The target is tropinone reductase I from Pentapetalae.

Target sequence: MTALVTGGTRGIGHAVVEELAELGATVYTCSRNEEALNKCLQEWSVKGFKVNGCVCDVSSRPQRVKLIQNVSSAFHGKLNILVSSITPM

Starting antibody Fv, with VH and VL each numbered sequentially: VH: QVQLQQSGPEVVKPGASVKMSCKASGYTFTNYYMHWVRQKPGQGLDWIGYINPKNGDTDYDEKFKGKATLTSDTSTSTAYMELSSLRSEDTAVYYCARGIDDDGYVISFAYWGQGTLVTVSS VL: DIVMTQSPDSLAVSLGERVTMNCKSSQSDLPKFFLPFFLAWYQQKPGQSPKLLIYWASTRYSGVPDRFSGSGSGTDFTLTISSVQAEDVAVYYCQQSIFGTTFGGGTKLEIK

This is the structural model for those sequences.
């Protein structure tokens, strides 16, 4: 089971990444914040979770295209779950 | 309250250039990309491009490269679009638009300006 | 170079009827698994700016009435109005934003 979770380094997104990974999913996540992402990936690695990620500003077309290519390569074009977290307001 | 207030209508002759503005209020201007969209009379919507006010990065749909130039002024929270070498087929309403989310999780345009009508006539 | 094809071009219905309209992406392989994440619907009433209705293929934007719903996956998407009201007279556009931004050609909704 493969999942992409955008905004996975904080809030609801972080909880979703952990919950999916505990259920045995392979998770890919992204964040604009490199420091937060690296910290989370290290913590998840220690927990034995299968989580990868990249720094990405999804509003940027070049970075969005690269994210899609990276996820597609990592999952061999097979994505089962897509979760996005919004911080509106 | 988020508002995008665009400059008034323009009537210009073929070959001229026009520069229009989109003044933003009610949010932190540099946290959101500003997009521009064209709508010719009686027709659909064409995405033109965006600017990231934080660093000045721009992107354009291929058919608007060389036609449109996007800039912004963070001190006045205003985005600009200049259209060059105008022809009659450039007659349209031009909108500025902003997405919901400030870091790119949602690209859909939740806020739109009222539009600037550009009429190119000889 | 993704083309978004909407159908029908126009339709006329009675008040209270259920309406569906369709949006199809020309993208077929890799990006289609992401397309719901980047798929939105807009309403444009005569003389007005477009208004966001649906994003992420099926999520209603704040303040949008419950009668509007979006569905679909892969390359085929549907906007549904469960009980059409007079104020729903508009043109409806779909939009993808994966590899650039492309709008569909629109579906015009009229009341008989």
């Amino acid at each position: 089971m493969t999942a992409l979770v955008t905004g996975g380094t904080r809030g609801i997104g972080h909880a979703v990444v952990e919950e999916l990974a505990e259920l045995g999913a392979t998770v890919y996540t992204c964040s604009r914040n490199e420091e937060a992402l690296n910290k989370c990936l290290q913590e998840w690695s220690v927990k034995g979770f299968k989580v990868n990620g990249c720094v990405c500003d999804v509003s940027s077309r070049p970075q969005r295209v690269k994210l899609i290519q990276n996820v597609s390569s990592a999952f061999h074009g097979k994505l089962n779950i897509l979760v996005s977290s919004i911080t509106p307001m | 309250q988020v508002q995008l207030q665009q400059s008034g209508p323009e009537v210009v002759k073929p070959g001229a250039s026009v520069k229009m503005s989109c003044k933003a209020s009610g949010y932190t201007f540099t946290n959101y990309y500003m997009h521009w969209v064209r709508q010719k009379p009686g027709q659909g919507l064409d995405w033109i491009g965006y600017i990231n006010p934080k660093n000045g990065d721009t992107d354009y749909d291929e058919k608007f490269k060389g036609k449109a130039t996007l800039t912004s002024d963070t001190s006045t929270s205003t985005a600009y679009m200049e259209l060059s070498s105008l022809r009659s087929e450039d007659t349209a309403v031009y909108y500025c638009a902003r997405g919901i989310d400030d870091d790119g999780y949602v690209i859909s345009f939740a806020y739109w300006g009222q539009g600037t009508l550009v009429t190119v006539s000889s | 170079d993704i083309v978004m094809t909407q159908s029908p071009d126009s339709l006329a219905v009675s008040l209270g009827e259920r309406v569906t309209m369709n949006c199809k992406s020309s993208q077929s392989d890799l990006p289609k698994f992401f397309l719901p994440f980047f798929l939105a619907w807009y309403q444009q009433k005569p003389g007005q700016s477009p208004k966001l209705l649906i994003y992420w293929a099926s999520t209603r934007y704040s303040g949008v009435p419950d009668r509007f719903s979006g569905s679909g996956s892969g390359t085929d998407f549907t906007l549904t109005i469960s009980s059409v009201q007079a104020e729903d007279v508009a043109v409806y556009y779909c939009q993808q934003s994966i590899f650039g931004t492309t709008f569909g050609g629109g579906t015009k909704l009229e009341i008989k």

All structures and binding changes described here are computational predictions, not experimental observations.

## Trial 1

Combining VH I107Q with VL F33K is predicted to be very harmful. In the starting design, VH Ile107 in CDR-H3 rests against target Val58 and Arg64, while VL Phe33 in CDR-L1 only grazes target Gly77 and Leu79. Both replacements are more polar, but the variant has no reliable binding pose and their effects cannot be separated.

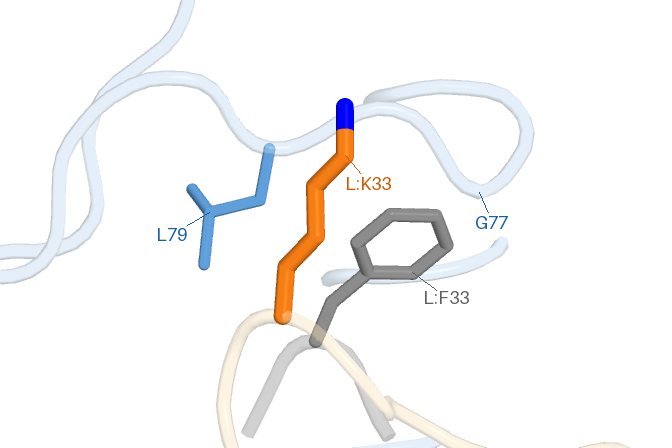
VL F33K overlaid on the earlier pose near target Gly77 and Leu79, with the old side chain gray, the new one orange and target residues blue. Only one of the repeated predictions is pictured each time, with dashes for its possible hydrogen bonds; only those that persist from model to model count as bonds in the text.

## Trial 2

VL F37L leaves predicted binding essentially unchanged. The CDR-L1 phenylalanine covers target Thr6, Leu82 and Ser84, whereas the smaller leucine reaches only Leu82. A new salt bridge from VH Asp103 to target Arg32 may offset the lost packing. The change is not kept.

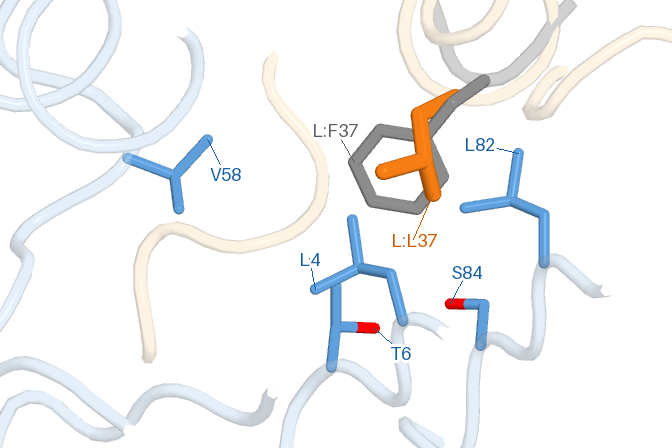
VL F37L with target Thr6, Leu82 and Ser84.

## Trial 3

VH Y33Q, Y50F, D59A and D101N together give a large predicted loss, with no dependable pose. In the current lead, VH Tyr33 hydrogen-bonds to target Asp57, VH Tyr50 hydrogen-bonds to the backbone of target Arg61, and VH Asp59 forms a salt bridge with that arginine. VH Asp101 has little contact. Removing a hydroxyl and a charge that both hold Arg61 is a plausible cause, though no change is isolated.

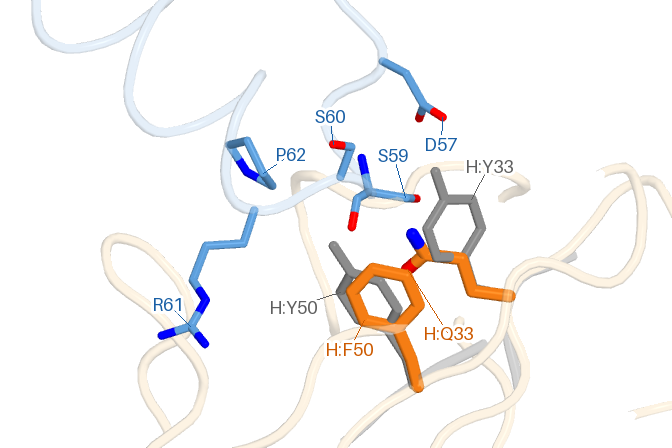
VH Y33Q and Y50F overlaid on the earlier pose near target Asp57 and Arg61.

## Trial 4

VL F33K alone makes the antibody far less likely to bind, by the model, and the pose becomes uncertain. VL Phe33's marginal contacts do not explain so large an effect. This change could by itself account for trial 1.

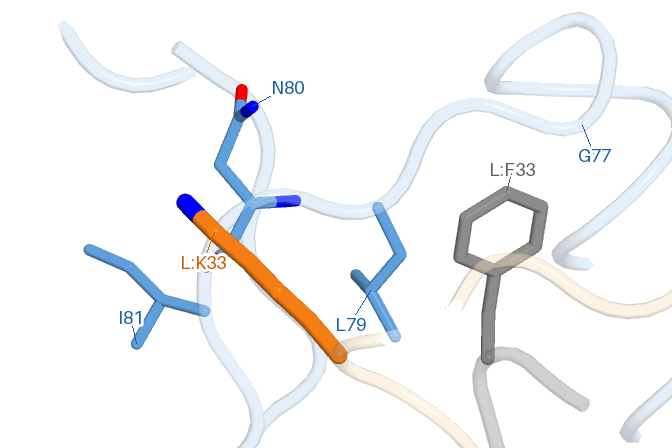
VL F33K overlaid on the earlier pose near target Gly77 and Leu79.

## Trial 5

VH D101L and G104Q, with VL F38L and I98W, are predicted to diminish binding sharply. The two VH residues scarcely meet the target, but VL Phe38 lies against target Val58 and Arg64, and VL Ile98 against target Ile68. Shrinking one packed side chain and enlarging another may spoil the fit, although no trustworthy pose is available to show it.

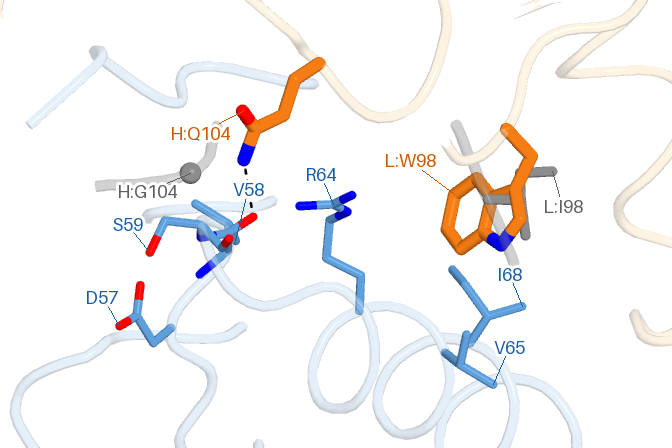
VL I98W and VH G104Q with target Val58, Ser59, Arg64 and Ile68.

## Trial 6

VH G99L, with VL P31Y, F33K and I98L, is predicted to be helpful. VL Pro31 has no stable contact, whereas tyrosine lies against Ile68 and Ser72 on the target helix. VL Leu98 preserves the packing on Ile68 and the backbone hydrogen bond to target Arg64, and VL Phe38 shifts from target Val58 to Ile68. VH Leu99 and VL Lys33 only brush the target.

Better coverage of the helix may underlie the gain, but the contacts do not show why lysine is now tolerated. All four changes enter the current lead.

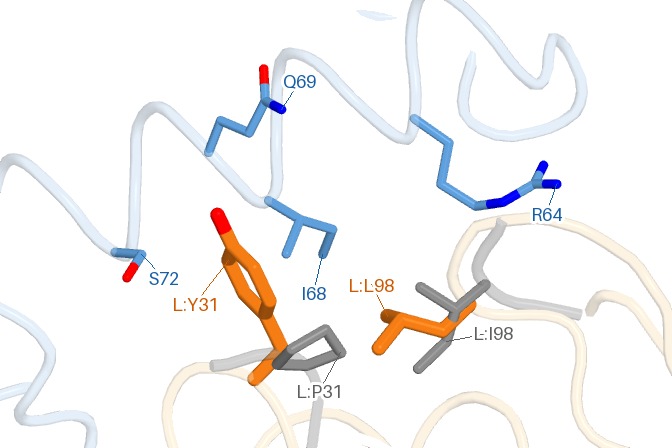
VL I98L and P31Y with target Arg64, Ile68, Gln69 and Ser72.

## Trial 7

With VH Y50T and VL Y31I, predicted binding is greatly reduced and no convincing pose emerges. Threonine is probably too short to make VH Tyr50's hydrogen bond to target Arg61, and isoleucine lacks the broad ring that VL Tyr31 sets against the helix. Either could be responsible.

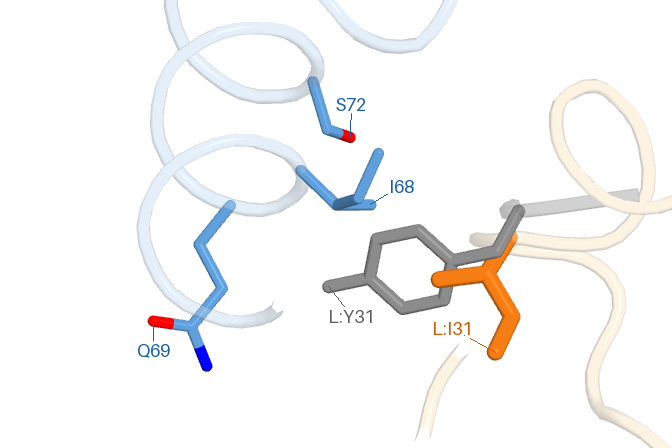
VL Y31I with target Ile68, Gln69 and Ser72.

## Trial 8

VH Y33V and Y105I, with VL K33F and F34E, produce a large predicted loss and an unreliable pose. Valine cannot reproduce VH Tyr33's side-chain hydrogen bond, and isoleucine replaces a ring spanning target Thr6, Gly7, Val58 and Ile86. VL Phe34 sits among target Leu4, Ile68, Val71 and Leu79, a nonpolar patch that should suit glutamate poorly. Individual effects remain unresolved.

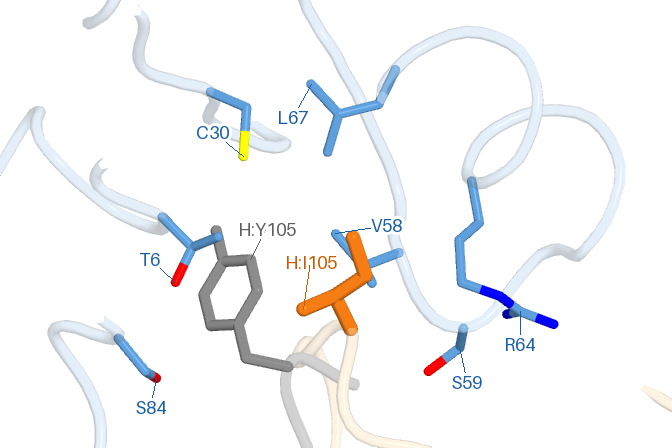
VH Y105I overlaid on the earlier pose near target Thr6 and Val58.

## Trial 9

VH G104Q is predicted to be harmless. The CDR-H3 glycine only skims target Val58 and Ser59, while glutamine packs against target Arg32 and Ser59. The site appears to have room for a side chain without rewarding it, and glycine stays.

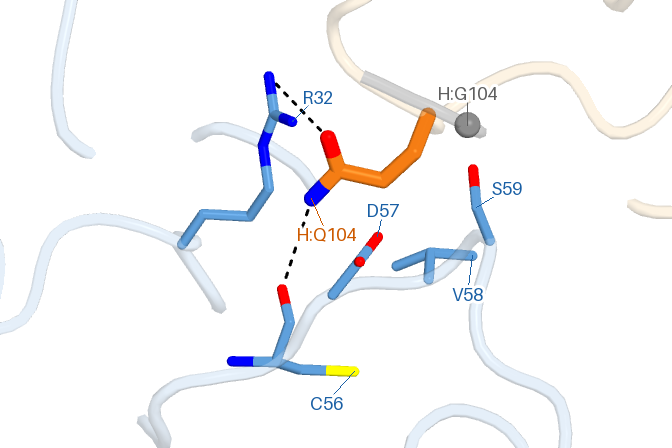
VH G104Q with target Arg32, Val58 and Ser59.

## Trial 10

VH Y33D and V106T, with VL Y31F and F38L, are predicted to be strongly harmful, leaving no credible pose. Aspartate would put a negative charge near target Asp57, in place of a hydrogen-bonding tyrosine. The VL changes trim two residues that contact the helix, while VH Val106 has little contact to lose. Charge repulsion is one possible cause among several.

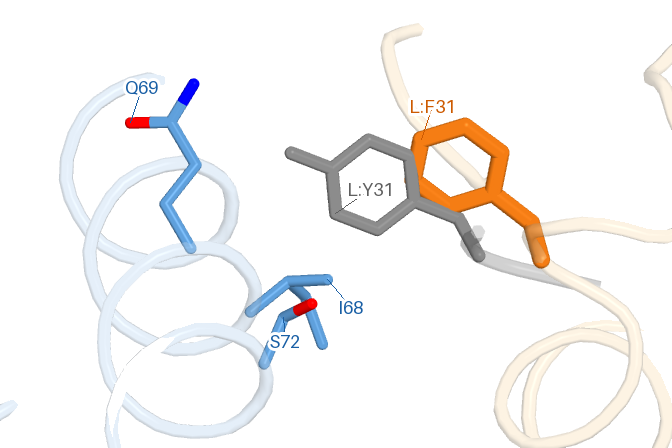
VL Y31F overlaid on the earlier pose near target Ile68, Gln69 and Ser72.

## Trial 11

VH L99G with I100L is predicted to diminish binding greatly. Neither CDR-H3 position has much direct contact before or after. Elsewhere, VH Tyr60 loses its backbone hydrogen bond to target Arg61, and VL Tyr31 leaves target Ser72. This suggests an indirect effect on loop shape or seating.

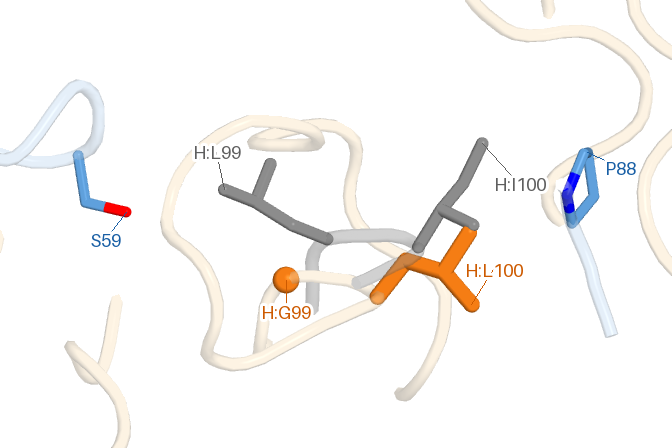
VH I100L and L99G with target Ser59 and Pro88.

## Trial 12

VL L30E with F37L yields a predicted gain. Position 30 remains peripheral, with glutamate just reaching target Ser72. VL Leu37 gives up target Thr6 but keeps Leu82 and Ser84, while VL Pro36 gains packing on Leu82 and VH Tyr33 on target Asp57. F37L was neutral in the starting design, but this background differs, so neither change can take sole credit. Both join the current lead.

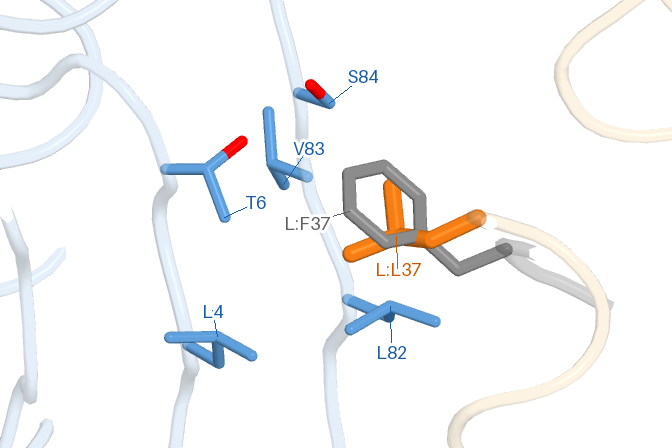
VL F37L with target Thr6, Leu82 and Ser84.

## Trial 13

Predicted binding is about unchanged by VL Y55F. Removing this framework hydroxyl ends the residue's contact with target Ile86, and VL Pro36 loses its contact with target Leu82. Both contacts appear dispensable, but tyrosine is retained.

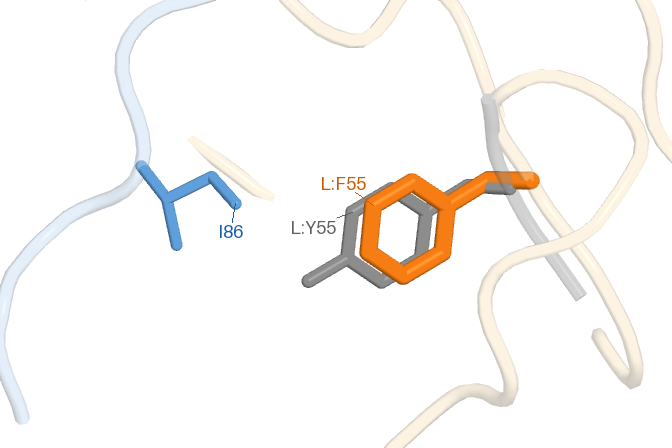
VL Y55F with target Ile86.

## Trial 14

The reversion VL Y31P is predicted to be harmful. Tyrosine covers target Ile68, Gln69 and Ser72, while proline makes no lasting contact, and VL Phe38 also loses Ile68. This single change supports a contribution from VL Tyr31, probably through packing along the helix.

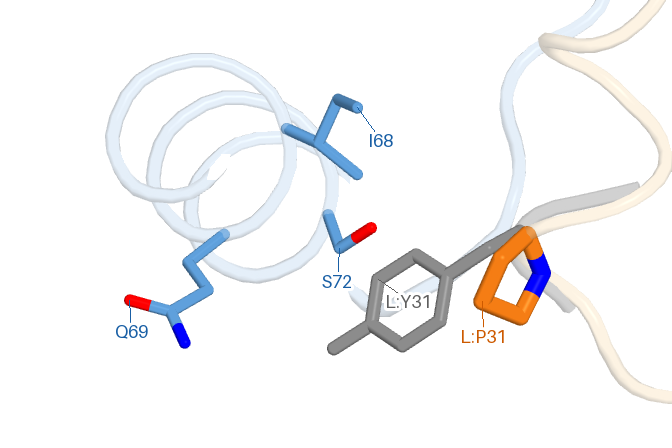
VL Y31P with target Ile68, Gln69 and Ser72.

## Trial 15

VH G104N with I107M is predicted to be harmless. Asparagine hydrogen-bonds to target Ser59, as the glycine backbone already does. Methionine extends the packing at position 107 from target Val58 to Ser59 and Arg64. The extra contact brings no evident benefit, and neither change is kept.

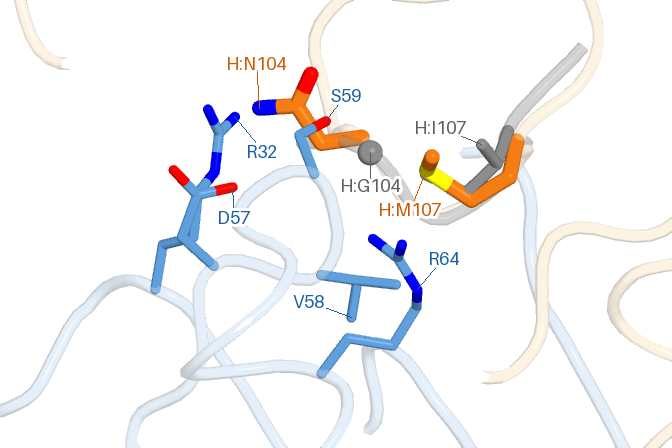
VH I107M and G104N with target Val58, Ser59 and Arg64.

## Trial 16

VH I107Q alone is predicted to boost binding. Isoleucine only packs against target Val58, whereas glutamine hydrogen-bonds to the Val58 backbone and to target Arg64. VH Asp103 also gains backbone-to-backbone hydrogen bonds with target Val58 and Ser59.

These bonds apparently outweigh a lost backbone hydrogen bond from VH Asp102 to target Arg32 and the approach of VH Lys54 to that like-charged residue. The amide can form bonds that isoleucine and methionine cannot, and trial 1 may have masked its value. The change enters the current lead.

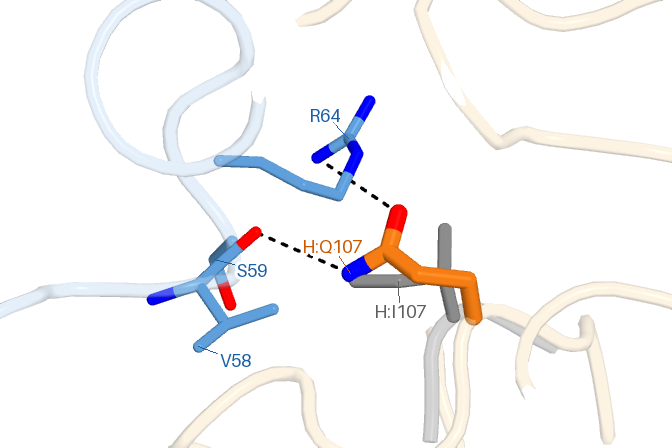
VH I107Q with target Val58, Ser59 and Arg64.

## Trial 17

VH I100D with VL L98I makes binding less likely, by the model. Aspartate loses a faint contact with target Ile86, and VL Ile98 keeps the backbone bond to target Arg64 but no longer packs against Ile68. The pose shifts, breaking the backbone bonds from VH Asp103 and Gly104 to the target Val58–Ser59 loop. New contacts with target Arg10 and Ser31 seem not to compensate.

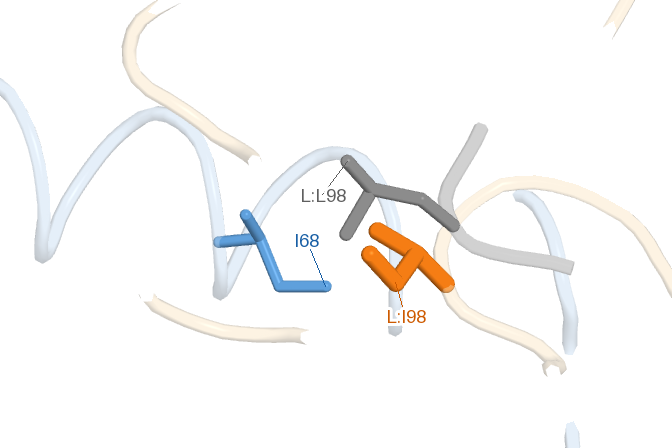
VL L98I with target Ile68.

## Final design

The best design is that of trial 16, with a confidently modelled interface and predicted binding far better than at the start. It carries VH G99L and I107Q, and VL L30E, P31Y, F33K, F37L and I98L.

Final sequence: VH: QVQLQQSGPEVVKPGASVKMSCKASGYTFTNYYMHWVRQKPGQGLDWIGYINPKNGDTDYDEKFKGKATLTSDTSTSTAYMELSSLRSEDTAVYYCARLIDDDGYVQSFAYWGQGTLVTVSS VL: DIVMTQSPDSLAVSLGERVTMNCKSSQSDEYKKFLPLFLAWYQQKPGQSPKLLIYWASTRYSGVPDRFSGSGSGTDFTLTISSVQAEDVAVYYCQQSLFGTTFGGGTKLEIK

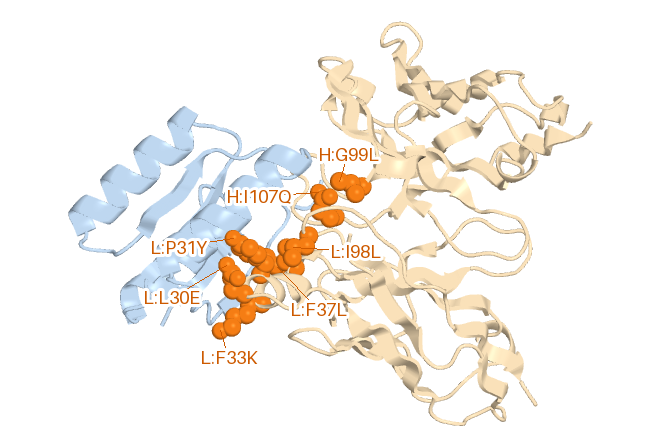
The final complex, with the target pale blue, the binder pale orange and the changed side chains as orange spheres.

## What the target wants

The predictions favor aromatic and aliphatic side chains along the target helix from Val65 to Ser72, supplied by VL Tyr31, Phe34, Phe38, Leu98 and Phe99. Near the target strands, VL Leu37 suffices on Leu82, and VH Tyr105 covers Thr6.

The target's Asp57–Arg64 stretch favors polar partners: VH Tyr33 for Asp57, VH Tyr50 and Asp59 for Arg61, and VH Gln107 for Val58 and Arg64. Acidic VH Asp102 and Asp103 complement target Arg32, with Asp103 also reaching Arg10. Single changes give the clearest support to VH Gln107 and VL Tyr31, while the other assignments rest mainly on contacts and combined changes.

The predictions argue against proline at VL 31 and, less conclusively, against removing the partners of target Asp57 and Arg61, placing charge at VL 34 or disturbing VH 99 and 100. Extra bulk at VH 104 offers no predicted gain, and even a peripheral change such as VL F33K can depend strongly on its background.